# Designing a helical minibinder for a Pseudomonas RHS repeat protein

The target is an RHS repeat domain-containing protein from Pseudomonas, possibly a single domain of it. The site lies mostly on β-strands, whose aromatic and aliphatic side chains are interspersed with charged ones.

Target sequence: MWGSWSAYDVAGQLTRYIDPAQKTLQFRYDPSGRLVERTDAMGYSVKFRYDAYGRLLQLTNENDESYRFGWDELDRLVAQKDLDGSGRLYAYNMLDEVVRLTHVPSPDEQPPLSDNAPPTRTAAIRHDFERDAIGRLVSKRTEDGTL

The starting binder has 70 residues, forming two helices joined by a loop: MSRKERAIERLQQAINNAPIKLERADRLVDELEREGDPDYDELAALMAQKIWDEFQDALQEAMREIREAQ

The predicted pose of the binder on its target:
């Protein structure tokens, strides 16, 4: 029968919890009450950032590496930037089915500027999807993006 | 385990699971791309959307349960 301990802020939100094994968790919130940070017993944190509508804009892992997100007005994911800085862009039809995916290369893959010629750039890769009336994929077309 | 302790456990699970699911989804997409799977792009979008919808729902539910356990 081991005890635990809890602490709360003035809004009644849990800010610290010590479990029966004496491991401490810490929690931080934004002014709207959304969780923005959880710190584990080792002192490592996961962090969250939100837009004004509460949609996740950024998730930062325990290694201080971040995913970033973009959302449309229908709460659909339209952009994700991965930990290596590469990204994916999504477009949807009116049935919430993906009709375009664009891969954007990591910034670290960008060539340096050169003195005498336009830089060679890693191109984005775009996929377009065509679907039948019940949503089954009937074709996929892949096009290189030119920067 | 008390009602509050269960709610805190669910909050912790929601927080811990999202980065893990993202890492697994990224690895799966990379493997399917290397294998030439024609649907890997669509799967990536669907998995990412599902992971974040589930995360936001789980956070909101756990926070509600913590407040109600007071």
């Amino acid at each position: 029968m081991w005890g635990s301990w809890s602490a709360y802020d003035v809004a009644g939100q849990l800010t610290r919890y010590i479990d029966p094994a004496q491991k401490t968790l810490q929690f931080r919130y934004d002014p709207s009450g959304r969780l923005v940070e959880r710190t584990d017993a080792m002192g490592y944190s996961v962090k969250f950032r939100y837009d004004a509508y509460g949609r996740l804009l950024q998730l930062t892992n325990e290694n201080d590496e971040s995913y970033r997100f973009g959302w449309d007005e229908l709460d659909r994911l339209v952009a994700q930037k991965d930990l290596d800085g590469s990204g994916r862009l999504y477009a949807y039809n009116m049935l919430d089915e993906v009709v375009r995916l664009t891969h954007v290369p990591s910034p670290d893959e960008q060539p340096p500027l050169s003195d005498n010629a336009p830089p060679t750039r890693t191109a984005a890769i775009r996929h377009d999807f065509e679907r039948d009336a019940i949503g089954r994929l009937v074709s996929k077309r892949t096009e290189d993006g030119t920067l | 385990m008390s009602r509050k302790e269960r709610a805190i456990e669910r909050l912790q699970q929601a927080i811990n699971n999202a980065p893990i699911k993202l890492e697994r989804a990224d690895r799966l997409v990379d493997e399917l791309e290397r294998e030439g799977d024609p649907d890997y792009d669509e799967l990536a979008a669907l998995m990412a959307q599902k992971i974040w919808d589930e995360f936001q729902d789980a956070l909101q539910e756990a926070m509600r349960e913590i407040r109600e356990a007071q």

All structures and binding effects here are computed estimates, with no experimental test behind them. Each design is compared with the template, the best binder up to that point. Swaps are always in the binder, and target residues are labeled as such.

## Design 1: I8S, A48D, M63G

I8 packs against target L14 and Y17, A48 grazes target L77 and Q80, and M63 rests on target Y29. Predicted affinity decreases sharply, and no reliable pose emerges. Lost hydrophobic surface, a charge beside a leucine and a helix-weakening glycine could each contribute.

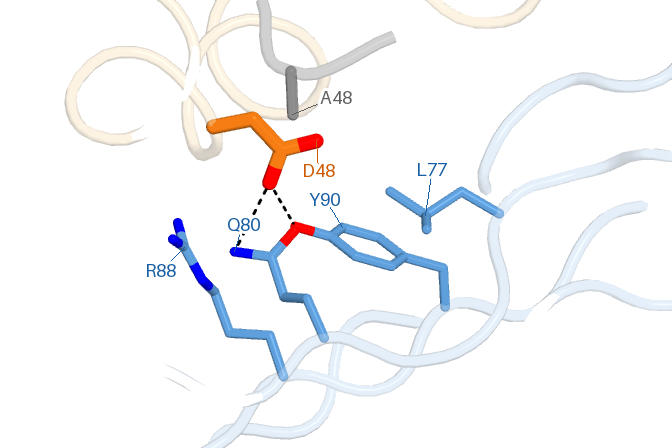
A48D near target L77, Q80, R88 and Y90, with the old side chain gray, the new one orange and target residues blue, as in all close-ups. Only one of the repeated predictions is pictured each time, with dashes for its possible hydrogen bonds; the text goes by what most predictions agree on, which may be fewer bonds.

## Design 2: E23L, F55Y

E23 has no consistent partner, while F55 lies against target F48 and L56. The pair is predicted to be deleterious, and the binder's placement becomes uncertain. A tyrosine hydroxyl may suit that nonpolar patch poorly, though E23L could also be responsible.

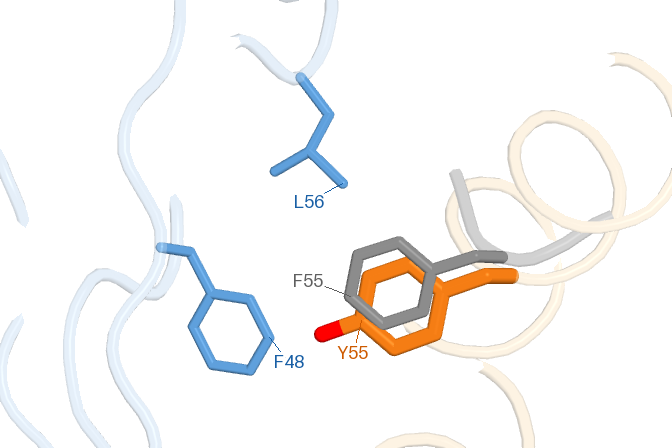
F55Y beside target F48 and L56.

## Design 3: Q12N

Q12, in helix 1, touches target L25. Predicted affinity increases, and this design becomes the template. N12 keeps that contact and adds a hydrogen bond to target R38, suggesting that the shorter side chain positions its amide better.

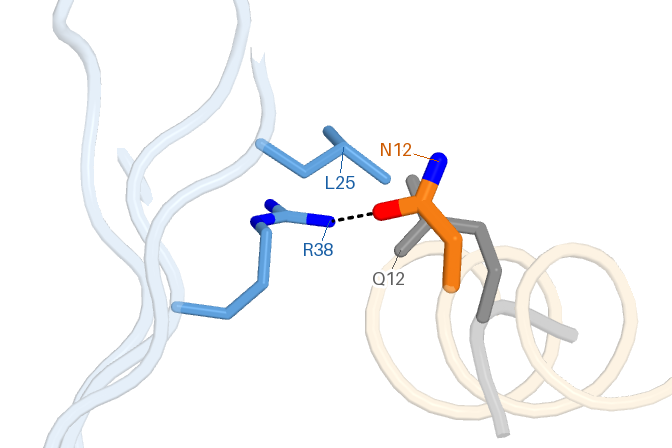
Q12N with target L25 and R38.

## Design 4: K4R, M63R

K4 hydrogen-bonds to target S6 and Y8, and M63 leans on target Y29. The swaps are predicted to be neutral, so the template stands. R4 bonds only to target Y8. R63 still packs against target Y29 and bonds to target Q13 and the G33 backbone, gains that may be offset by small losses elsewhere.

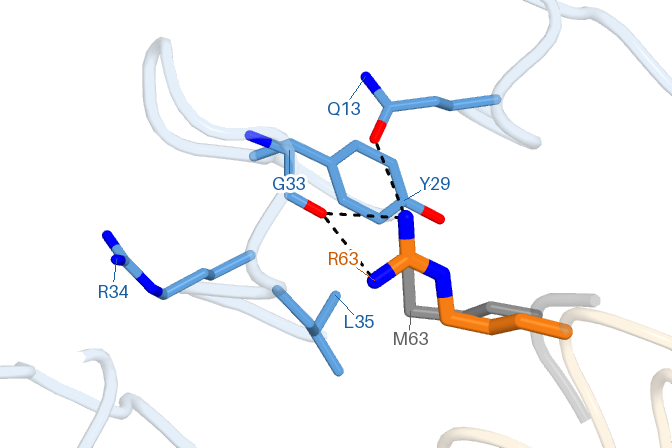
M63R among target Q13, Y29, G33 and L35.

## Design 5: L22I, A45L, F55W

L22 contacts target Y67 and F69, A45 meets target Y90, and F55 sits on target F48. Predicted affinity is essentially unchanged, and the swaps are dropped. In a shifted pose, I22 keeps only target Y67, L45 reaches target V98 and F129, and W55 stays on target F48. Hydrophobic contacts seem to be traded without net gain.

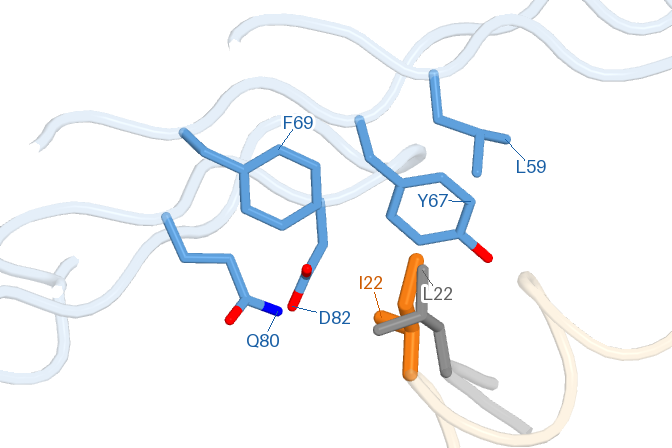
L22I near target Y67 and F69.

## Design 6: D26E

D26 forms a salt bridge with target R88 and a hydrogen bond with target Q80, close to the like charge of target D82. The swap is predicted to be neutral and is not kept. E26 loses both bonds and lies near target D82 and D84, but binder D30 now pairs with target R88, perhaps compensating.

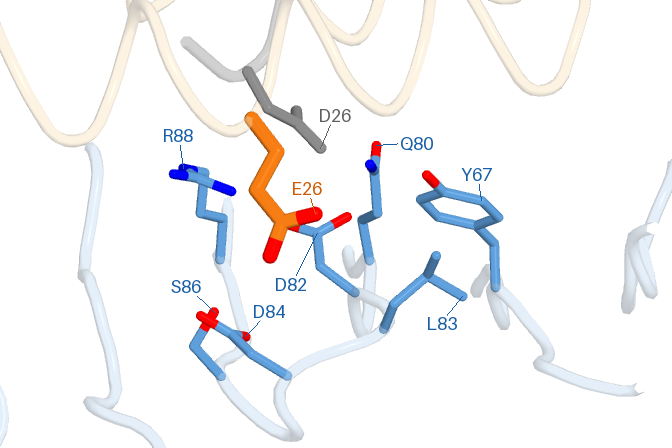
D26E near target Q80, D82, D84 and R88.

## Design 7: V29L, D37S, L59F

V29 packs against target R88. D37, in the loop, just reaches target K140, and L59 only brushes target L35 and Y50. This combination is predicted to be beneficial and becomes the template. L29 and S37 keep much the same contacts, whereas F59 packs against target Y29 and L35. The ring plausibly fills spare room, but binder D30, E33 and Y40 also gain contacts, and no swap can be credited alone.

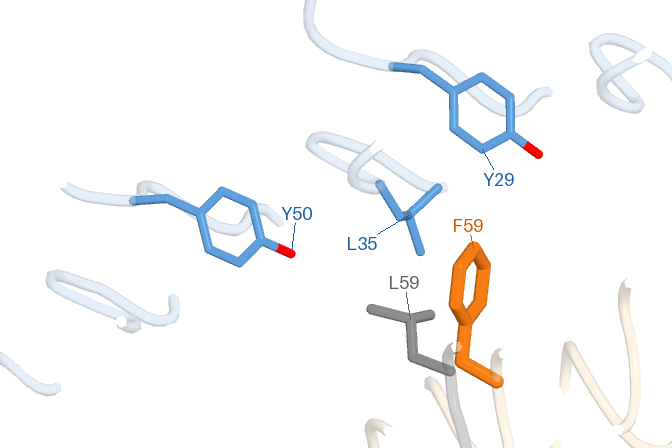
L59F with target Y29, L35 and Y50.

## Design 8: E33D

E33 packs against and hydrogen-bonds to target H103 and H127. By the model, the variant is less likely to bind, and it is discarded. D33 retains only the bond to target H127, and binder Y40 loses contacts too. Aspartate is apparently too short to engage both histidines.

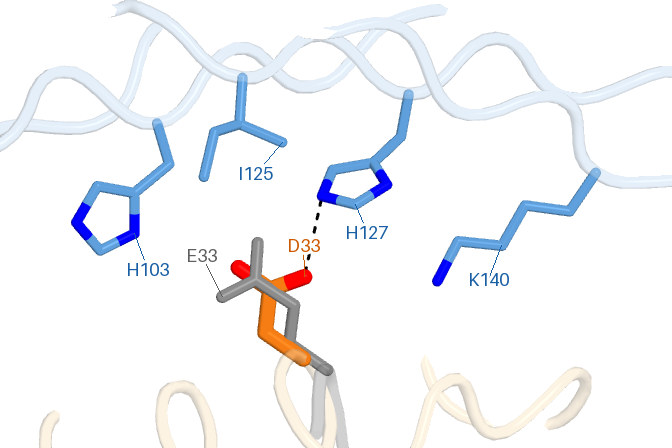
E33D beside target H103 and H127.

## Design 9: L22M

L22 rests against target Y67 and F69. Predicted affinity holds steady, as does the template. M22 touches the same rings, so a flexible hydrophobic chain appears to serve as well as a branched one.

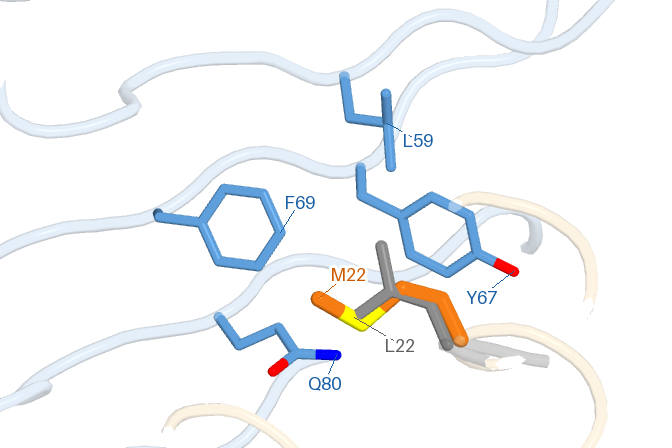
L22M against target Y67 and F69.

## Design 10: I15K, L22E

I15 nestles among target F27, L35, R38, V46 and F48, and L22 meets target Y67 and F69. The swaps are predicted to be strongly deleterious, with no dependable pose. Both put charges on largely nonpolar surfaces, probably at a high cost in shedding water, and the lysine may also be repelled by target R38.

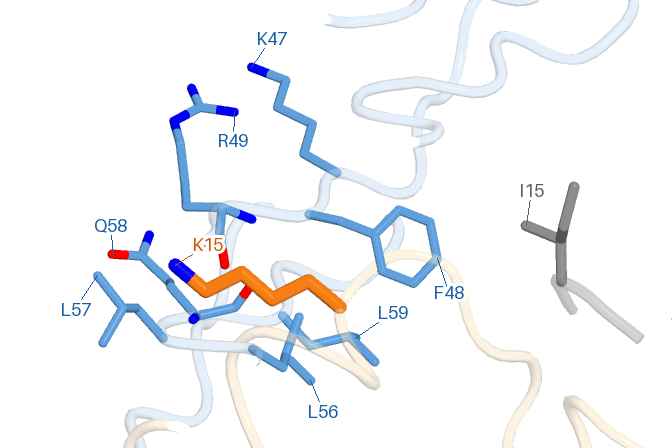
I15K, with the variant laid onto the earlier design's pose, near target F48, L56 and L59.

## Design 11: Q56Y, Q70F

Q56 has no regular partner, and the terminal Q70 packs against and hydrogen-bonds to target Y8. The model makes this variant far less likely to bind, and it is set aside. Y56 bonds to the target G54 backbone, and F70 spreads over target Y8, L14 and Y17. However, the pose shifts and binder E5 loses target S4 and Y17. That displacement may matter, but the contacts do not readily explain so large a drop.

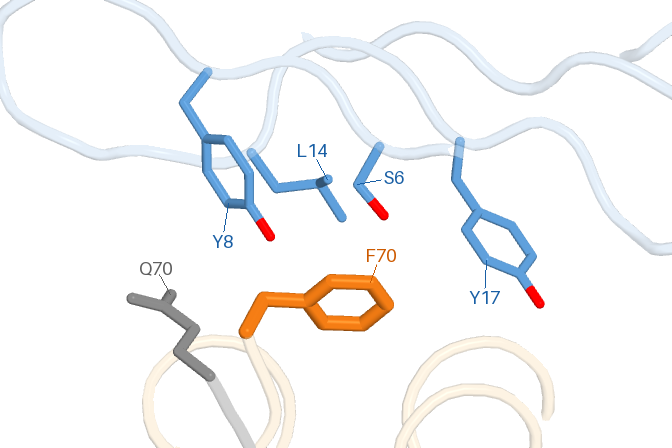
Q70F near target Y8, L14 and Y17, with the old binder laid onto the new pose.

## Design 12: L22I, D26E

L22 touches target Y67 and F69, while D26 pairs with target R88 beside target D82 and D84. Together the swaps are predicted to be neutral, and neither is kept. I22 again contacts only target Y67. This time E26 holds the salt bridge and bonds to target Q80, so either acid seems acceptable.

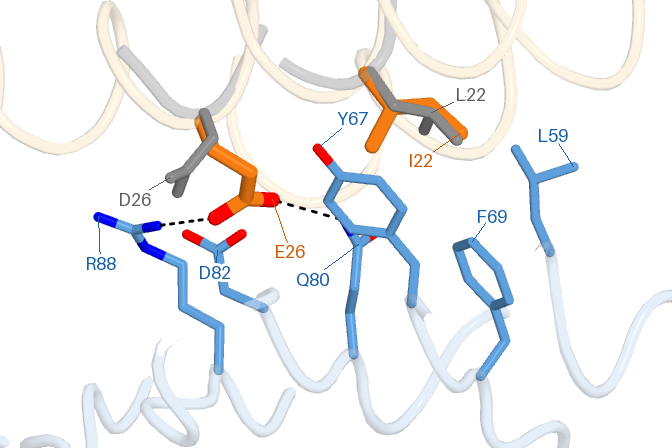
D26E and L22I near target Y67, F69, Q80, D82 and R88.

## Design 13: A18L, D30I

A18 scarcely reaches target L59. D30 forms a salt bridge with target R88 but sits near the like charge of target E109. Predicted affinity rises, making this the template. L18 packs against target F48 and L59, while I30 only skims target D84, R88 and H103. Added hydrophobic packing, relief of repulsion or both may outweigh the lost salt bridge.

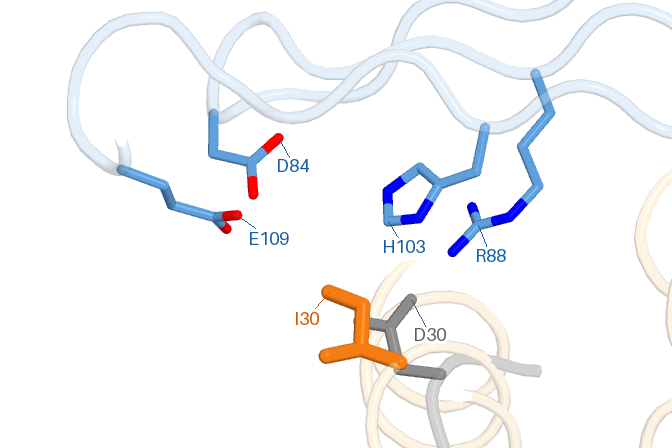
D30I among target D84, R88, H103 and E109.

## Design 14: L22N, D26Y

L22 now packs against target Y67 alone, and D26 still pairs with target R88. A large decrease in affinity is predicted, so the template stays. N22 remains on target Y67, and Y26 hydrogen-bonds to target D84 and S86. These bonds may not repay the loss of both a hydrophobic side chain and a salt bridge.

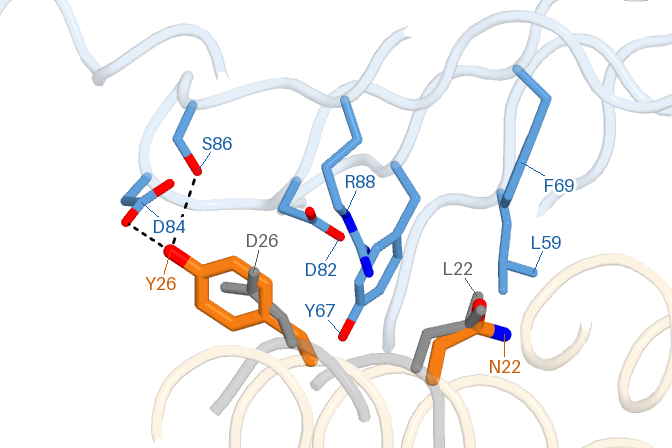
D26Y and L22N near target Y67, D84, S86 and R88.

## Design 15: E42D, Q49K

In helix 2, E42 currently lacks a stable partner, and Q49 lies against target W71 and L77. The variant is more likely to bind, by the model, and becomes the template. D42 packs against target F129 and R131 and forms a salt bridge with the arginine, while K49 keeps the old contacts. The backbones of binder S37 and Y40 also bond to target K140. Better anchoring around the loop is plausible, although neither swap is tested alone.

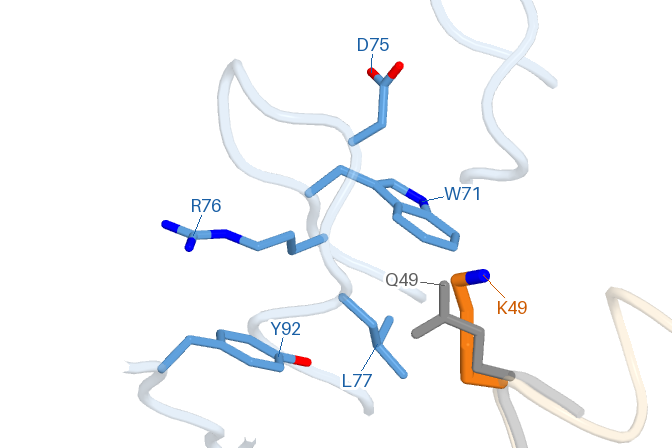
Q49K near target W71, D75 and L77.

## Design 16: P19L, A48I

P19 packs against target L59 and N61, with a backbone hydrogen bond to target Y67. A48 lightly touches target Q80. Predicted affinity decreases, and the swaps are dropped. L19 adds target V46, and I48 packs against target F69, L77 and Q80, but the backbone bonds from binder positions 19 and 23 to target Y67 disappear. Extra bulk or the loss of proline may alter how helix 1 sits.

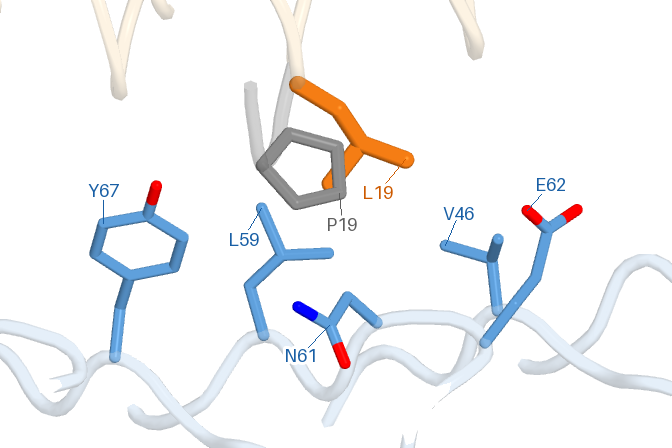
P19L among target V46, L59, N61 and Y67.

## Design 17: L18I, D41K

L18 contacts target F48 and L59, while D41 now only grazes target F129 and L137. The pair is predicted to be deleterious and is not adopted. I18 keeps the same partners, K41 finds none, and binder P19 and E33 lose bonds to target Y67 and H103, respectively. Isoleucine may fit the helix less well, or lysine may be unwelcome near target R131 and K140.

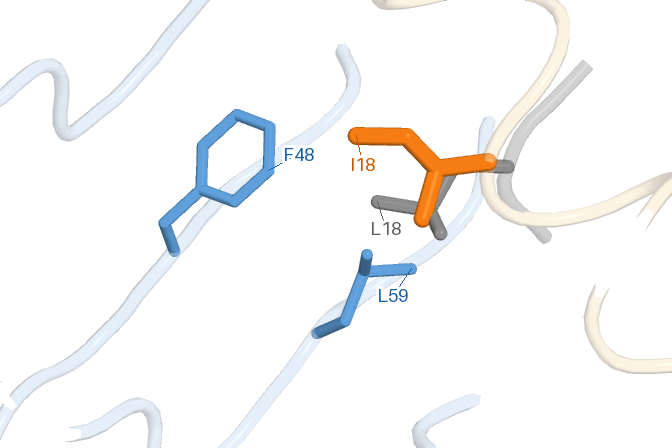
L18I against target F48 and L59.

## Design 18: I8V

I8 sits against target L14 and Y17. The swap is predicted to be neutral, leaving the template in place. V8 keeps only target Y17, and binder E5 loses contacts while K4 and A45 gain some. A slightly smaller hydrophobic residue appears sufficient here.

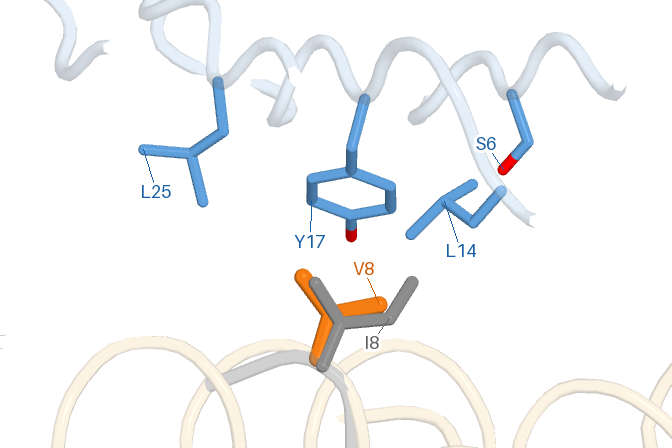
I8V near target L14 and Y17.

## The resulting binder

The best overall is design 15, which carries Q12N, A18L, V29L, D30I, D37S, E42D, Q49K and L59F. Its interface is modeled with confidence, and its predicted affinity is far above that of the starting binder.

Final sequence: MSRKERAIERLNQAINNLPIKLERADRLLIELEREGSPDYDDLAALMAKKIWDEFQDAFQEAMREIREAQ

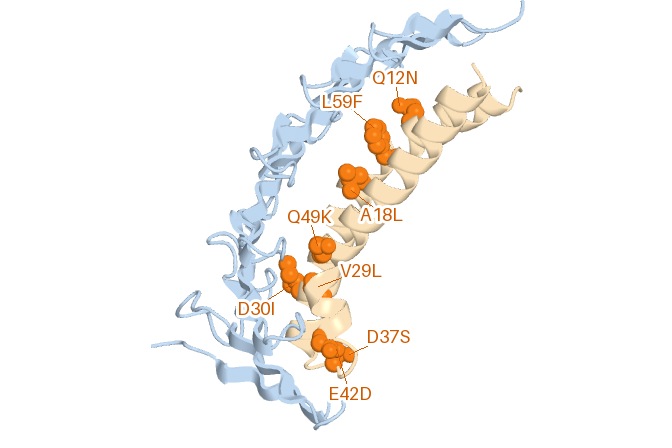
The final complex, with the target pale blue, the binder pale orange and side chains that differ from the start as orange spheres.

## What this target wants

The predictions favor a hydrophobic core in which binder L11, I15, L18, W52, F55 and F59 cover the surface around target F27, L35, V46, F48 and L59. Binder positions 8 and 22 also suit nonpolar residues, with some latitude: isoleucine or valine at 8, and leucine, methionine or isoleucine at 22.

Around this core, reach appears to matter. Single swaps favor the binder's asparagine over glutamine at 12, facing target R38, and glutamate over aspartate at 33, facing target H103 and H127. Either acid serves at binder position 26 near target R88. Binder D42, paired with target R131, has support only in combination with K49.

The predictions discourage charged or small polar residues on the hydrophobic face, especially at binder positions 8, 15 and 22, although that evidence comes from combined swaps. They also caution against adding bulk merely to gain contacts: designs with larger residues at binder positions 19 and 48, or 56 and 70, touch new partners yet are predicted to bind less well.